The binder covered a leucine-rich helical surface and an adjoining histidine-bearing loop on its target, a hydrogenase maturation protease from Chromatiaceae. All structures and outcomes here were predicted by computer, and none was checked by experiment.

Target: MESELDANDDPGADILLIGLGNLLLGDEGVGVHVLRRLECDYSFEPAITLVDGGTSGLDLLPLFADHRRILMIDAIALDAPPGHIAVFRDADIRSVLNHKLSVHHLGVSDLLALVQLLDYGPTEIVLVGIVPECLELTLDLSSPVTAAIPAVIEQVGSILDTWGVALLESTSQSPTPGLSSSAIRAATQAR

Starting binder: QKTKEEKEYEKAFDEAYEKIKKAKNWEEKLEALEEFLKKRKIDKEAIEQFKEFAEKLKKLKEQ

This is the structural model for those sequences.
């Protein structure tokens, strides 16, 4: 019965999750930090494609060609307190990214412009953006941005759920005992 | 609120968008996109990489 549904119908194959930003510039790296947290501490059912996009521009274009739904995580410049989280979709993304973090290179706003101008690629693009506090040369995230990460992950999970992907916290091999027990209460309440 | 650069970006995008809407073929779209990237001051190597991607994309759509 179930084997008849294996034929080429993997909804995760059309889904791309991209972490963006520069890990060397403090909160500018938050998208990559969140992506790495998701890779290490979570699982996706069904599996999806996760990419560390860094500060790449053109290297991301083929990924947009291969995926119909794209979820991006990045620092944004928005008139809001550091750590504030905002979610933007499709055409709204480019106007919000309005050249604040990627002006001198082919960044996310340029990629979105190219996708829009070519009328090509994904049918749905979502950005989960975080307002930075610190963009200095450091590997550390600021306190307000660090504190925002659980809410960022919640937003990612909510969006993925609308695409038919469950985001599940993995507790095996976590060396942080305080996280494993508390984070799984939702699983024991299923039913 | 940002400055001259933001306004120049928006203008460049709007010009490219209009040209793409009027474009009759892929080559005219590619010219408009290349102009957009040049106004964004993207270096020549990145523009060439984009053009290579655009040719691959054209072949995929023809299938």

The starting design was a three-helix minibinder of 63 residues. Its F13, A16, Y17 and I20 gathered around target L117, while its second helix covered target A113, L114 and L118 and placed R40 against target D110. The third helix reached target L58, L61, P62 and Y120. Each step mutated the running best and was judged against it.

## Step 1: position 49

Q to D at position 49 left predicted binding about the same. The glutamine in helix 3 had rested on target L58, which the shorter aspartate only grazed, and binder L33 lost contact with target L114. Neither loss seemed to matter much, and the starting design stayed.

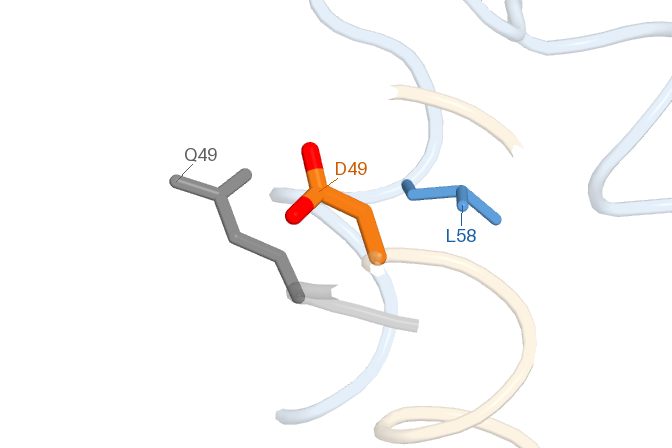
Q to D at position 49, with the old side chain in gray, the new one in orange and target L58 in blue. Throughout, dashed lines are the polar contacts of just the one model drawn; only those that persist from model to model count as bonds in the text.

## Step 2: positions 5, 6 and 50

E to D at position 5, E to Y at position 6 and F to E at position 50 together made a far poorer predicted binder. In helix 1, E5 had lacked a steady partner and E6 had only brushed target N98 and H99, whereas F50 in helix 3 had leaned on target L114. The variant could not be placed reliably. A charge facing that leucine was a plausible cause, though no mutation was tested alone.

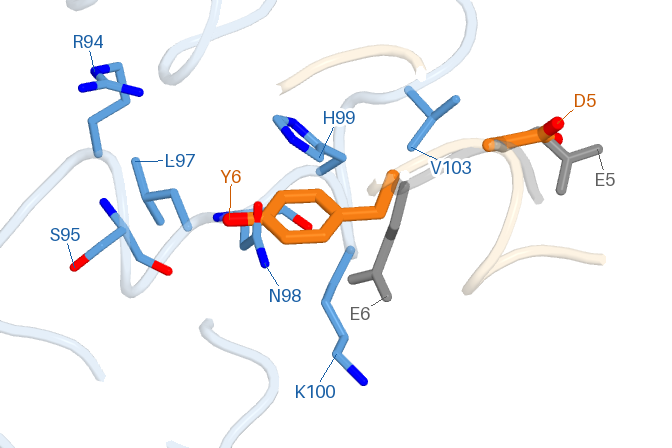
E to Y at position 6 and E to D at position 5, overlaid on the earlier pose near target N98, H99 and V103.

## Step 3: positions 10, 33 and 40

Combining E to S at position 10, L to M at position 33 and R to H at position 40 gave a poorer predicted binder, with an uncertain pose. Binder E10 had skimmed target N98, and L33 had touched target L114, L117 and L118. Binder R40 had formed a salt bridge with target D110 and a hydrogen bond to the target's S102 backbone. A shorter, mostly neutral histidine would struggle to keep both, but its share of the loss remained unknown.

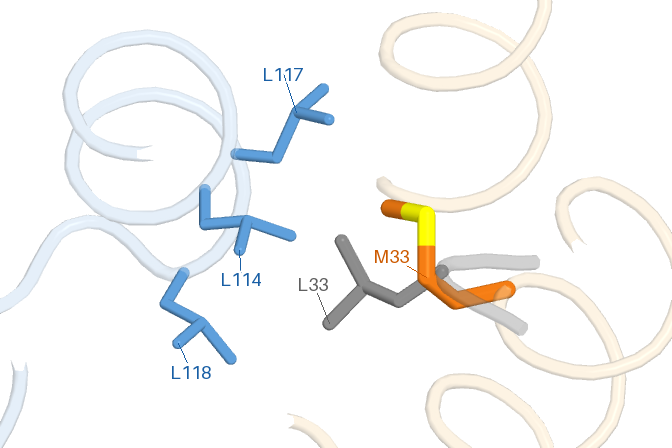
L to M at position 33, overlaid on the earlier pose beside target L114, L117 and L118.

## Step 4: positions 13, 17 and 53

With F to Q at position 13, Y to Q at position 17 and F to Y at position 53, the design was a poorer predicted binder. Binder F13 had nestled among target R94, A113, Q116 and L117, Y17 against target L117, and F53 against target L61 and P62. No dependable pose emerged. The mutations may collectively have made these contacts too polar.

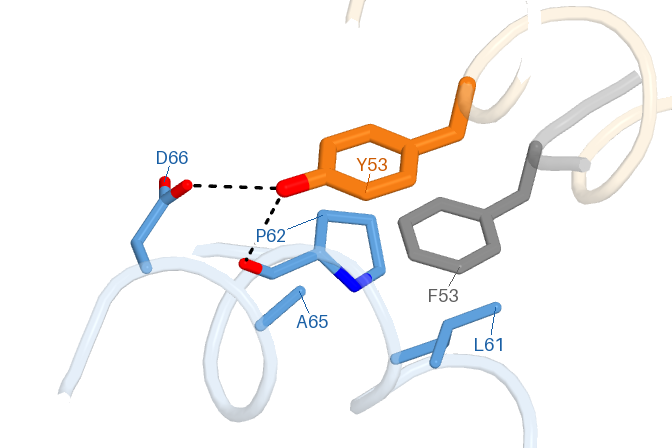
F to Y at position 53, near target L61, P62, A65 and D66.

## Step 5: position 33

L to A at position 33 produced a far better predicted binder, which became the running best. The leucine in helix 2 had touched target L114, L117 and L118, and alanine kept only L118. However, the pose shifted, bringing binder W26 onto target Y120, L30 onto target L118 and L37 onto target L58. The bulkier side chain had probably propped the helix away from the surface, so trimming it let its neighbors settle.

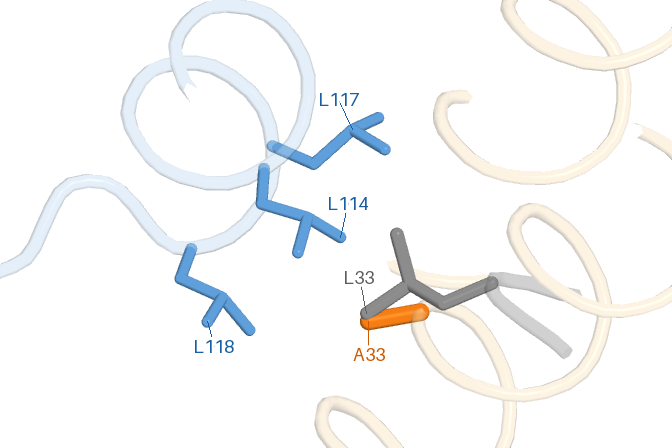
L to A at position 33, with target L114, L117 and L118.

## Step 6: position 1

Q to P at position 1 made no appreciable difference to predicted binding and was not kept. Neither residue at the binder's N-terminus held on to the target. Binder W26 lost contact with target Y120, apparently at little cost.

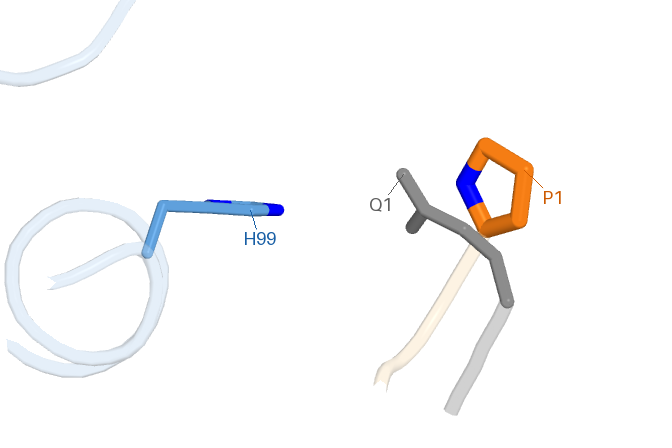
Q to P at position 1, shown with target H99.

## Step 7: position 20

I to L at position 20 yielded a far poorer predicted binder. Both side chains reached from helix 1 to target L117. Binder W26 lost target Y120, while E6, Y9 and F36 gained contacts with target N98, S109 and D110, respectively. These changes did not explain the drop, especially as the same W26 loss had been harmless in step 6.

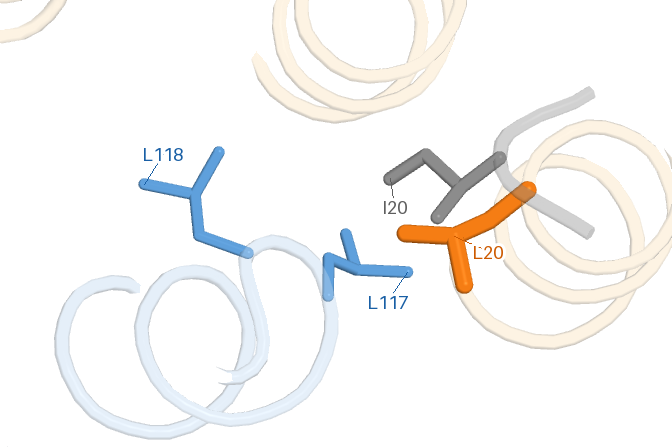
I to L at position 20, beside target L117 and L118.

## Step 8: position 20

I to H at position 20 made a better predicted binder and was carried forward. Histidine lay against target L117 as isoleucine had, but added hydrogen bonds to that residue's backbone and to target D119. A ring with polar nitrogens seemed to suit this border of the hydrophobic patch.

The pose also moved. Binder E6 met target N98 and Y9 met target L101 and S109, while binder L37, R40 and F53 lost packing against target L58, D110 and A65, respectively.

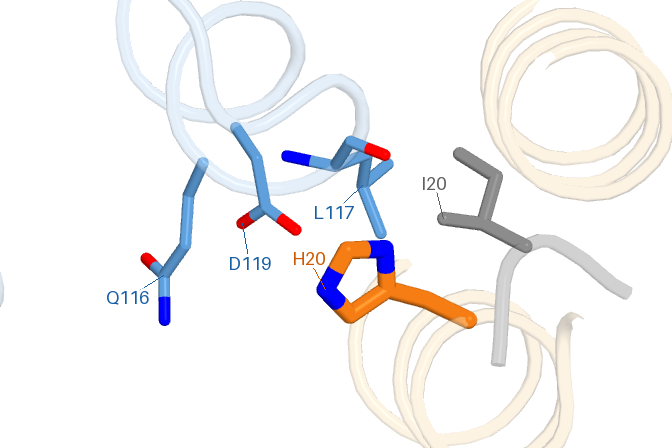
I to H at position 20, with target Q116, L117 and D119.

## Step 9: position 9

After Y to W at position 9, the design was a poorer predicted binder. The tyrosine in helix 1 had sat among target R94, N98, L101 and S109, hydrogen bonding to R94 and the S109 backbone. Tryptophan kept those neighbors and added target A113, but exchanged both bonds for one to target D110. Binder I42 gained target L106, while D43 lost its backbone bond with target H104. The extra bulk apparently could not repay the lost hydrogen bonds.

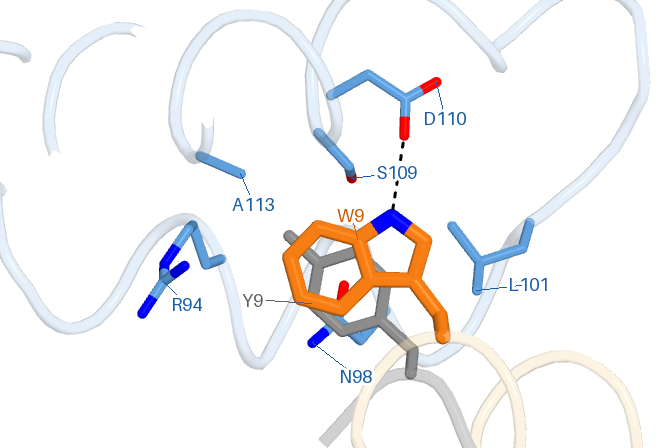
Y to W at position 9, among target R94, N98, L101, S109, D110 and A113.

## Step 10: position 42

I to M at position 42 gave a poorer predicted binder. This loop residue had touched target H105, and methionine reached target V103 and L106 too. Yet hydrogen bonds disappeared between binder Y9 and target R94, binder R40 and target S102, and binder D43 and target H104. The longer, unbranched side chain may have disturbed the alignment of the facing loops.

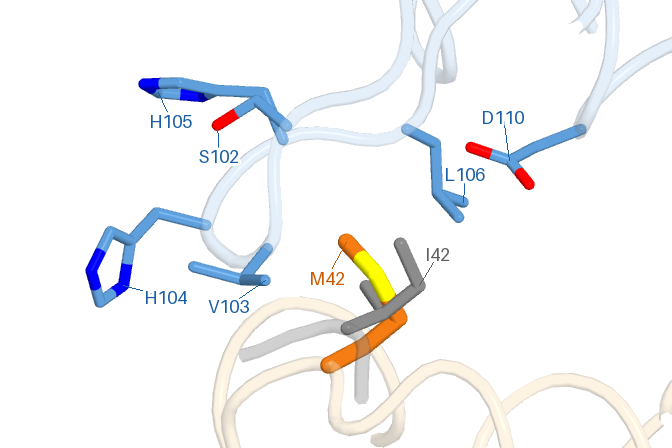
I to M at position 42, beside target V103, H104, H105 and L106.

## Step 11: positions 5, 26 and 60

E to L at position 5, W to F at position 26 and L to S at position 60 together gave a better predicted binder, and all three entered the running best. Where glutamate had scarcely reached target L101, leucine lay across target L101, S102 and V103. Binder F26 kept target L118 but gave up Y120, and position 60 had no steady contact before or after. Binder K29 also gained target L118, and I42 gained target L106. Nonpolar coverage of the target loop was a plausible benefit, although the credit could not be divided.

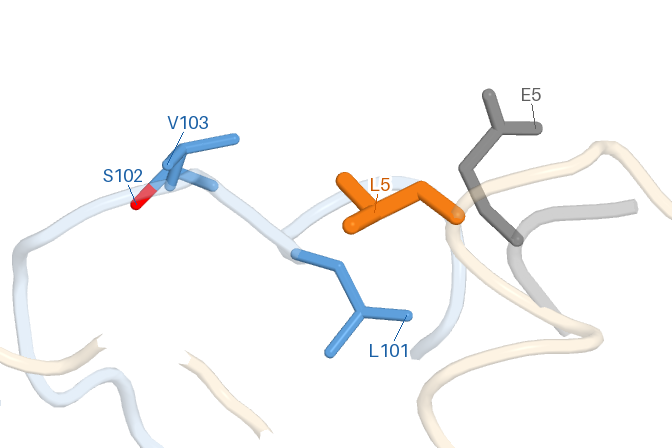
E to L at position 5, with target L101, S102 and V103.

## Step 12: position 42

On the updated running best, I to M at position 42 again made a poorer predicted binder. Isoleucine had touched target H105 and L106, but methionine retained only L106. Binder K41 and D43 lost their backbone hydrogen bonds to target H104, and D43 no longer rested against it. Losing the D43 bond in both backgrounds suggested that isoleucine helped hold the loops together.

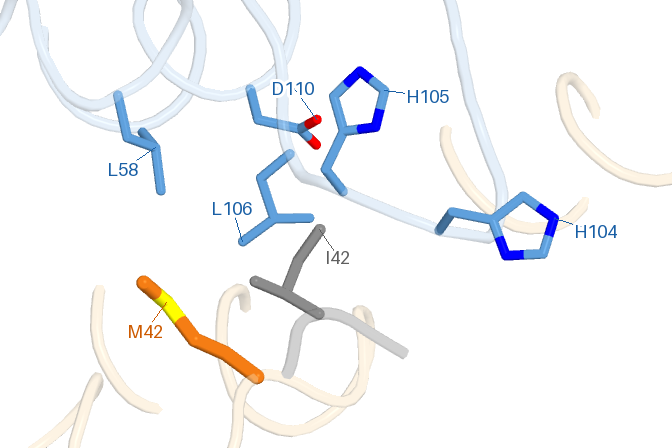
I to M at position 42, near target L58, H104, H105 and L106.

## Step 13: positions 40, 43 and 46

R to S at position 40, D to H at position 43 and A to F at position 46 resulted in a far poorer predicted binder that had no trustworthy pose. Binder R40 had bonded to target S102 and D110, D43 had paired with target H104, and A46 had just grazed target L58. Serine could not supply the salt bridge, and phenylalanine might have crowded the interface, but the effects were not separated.

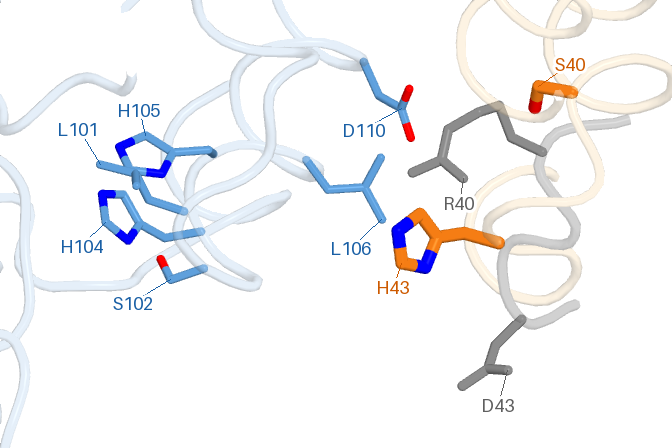
R to S at position 40 and D to H at position 43, with target S102, H104 and D110.

## Step 14: position 33

A to K at position 33 turned the running best into a far poorer predicted binder. Alanine had fitted against target L118, whereas the lysine variant found no convincing placement. A long, charged side chain probably suited neither the space nor the surrounding leucines, consistent with step 5.

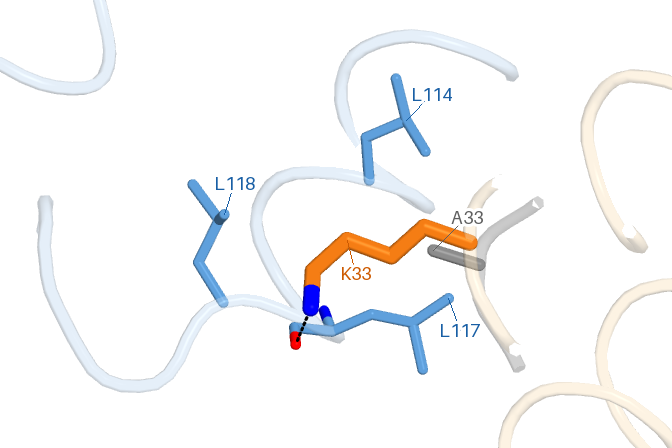
A to K at position 33, beside target L114, L117 and L118.

## Step 15: position 57

L to M at position 57 gave a comparable predicted binder, so leucine stayed. Both residues reached from helix 3 to target Y120, suggesting that either nonpolar chain could cover the ring.

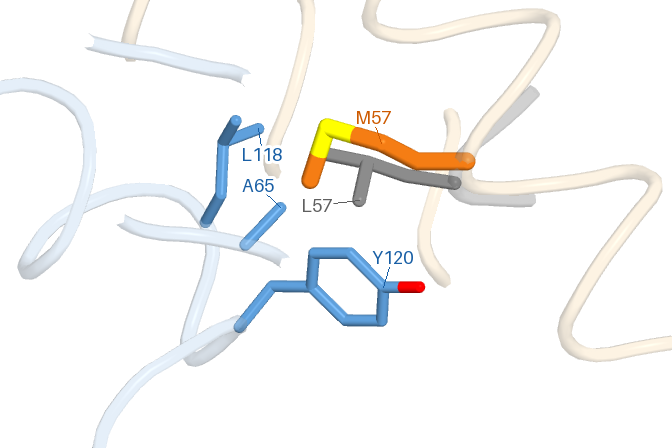
L to M at position 57, with target A65, L118 and Y120.

## Step 16: position 41

With K to E at position 41, predicted binding was essentially unchanged, and lysine was retained. Both loop residues made a backbone hydrogen bond to target H104, which probably explained why reversing the side chain's charge mattered so little.

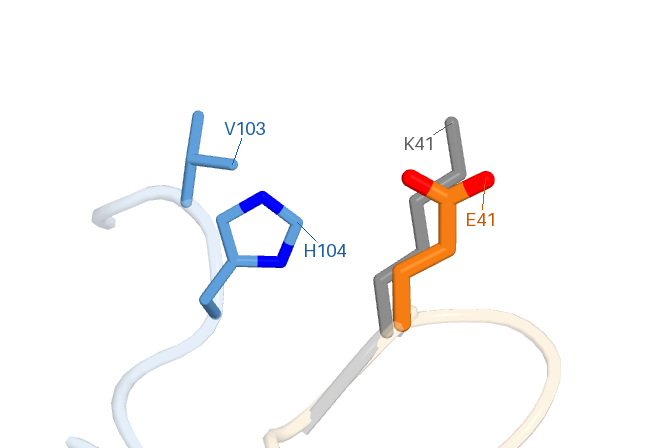
K to E at position 41, near target V103 and H104.

## The resulting design

The overall best came from step 11: QKTKLEKEYEKAFDEAYEKHKKAKNFEEKLEAAEEFLKKRKIDKEAIEQFKEFAEKLKKSKEQ

It carried L5, H20, F26, A33 and S60, and was a far better predicted binder than the start, with a confidently modelled interface.

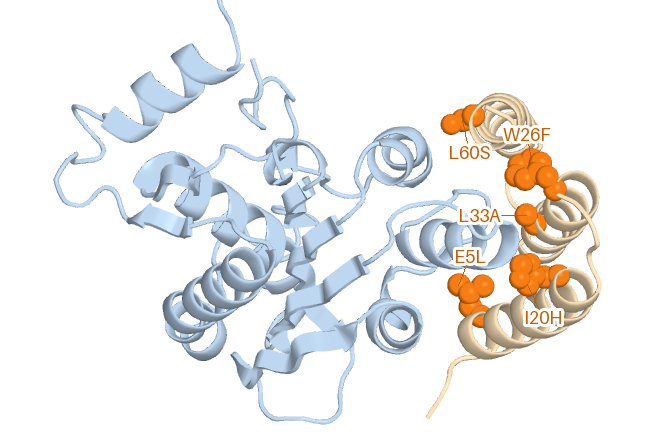
The whole final complex, with the target in pale blue, the binder in pale orange and side chains that differ from the start as orange spheres.

## What the predictions favored

The predictions favored a largely nonpolar face over target A113, L114, L117 and L118, supplied by binder F13, Y17, F26, L30, F36, L37 and F50, with F53 and L57 extending it to target L61 and Y120. Within that face they preferred a small alanine at position 33. At its rim they preferred a hydrogen-bonding histidine at position 20, and binder K29 paired with target D119.

Along the target loop and the start of the following helix, the favored design had tyrosine at position 9, arginine at 40 for target S102 and D110, and isoleucine at 42 between the backbone bonds to target H104. Leucine at position 5 belonged to a favorable combination. The models argued against bulk or charge at 33, leucine at 20, tryptophan at 9 and methionine at 42. Less certainly, since those mutations came in groups, they also disfavored removing R40 or replacing the interface aromatics with polar residues.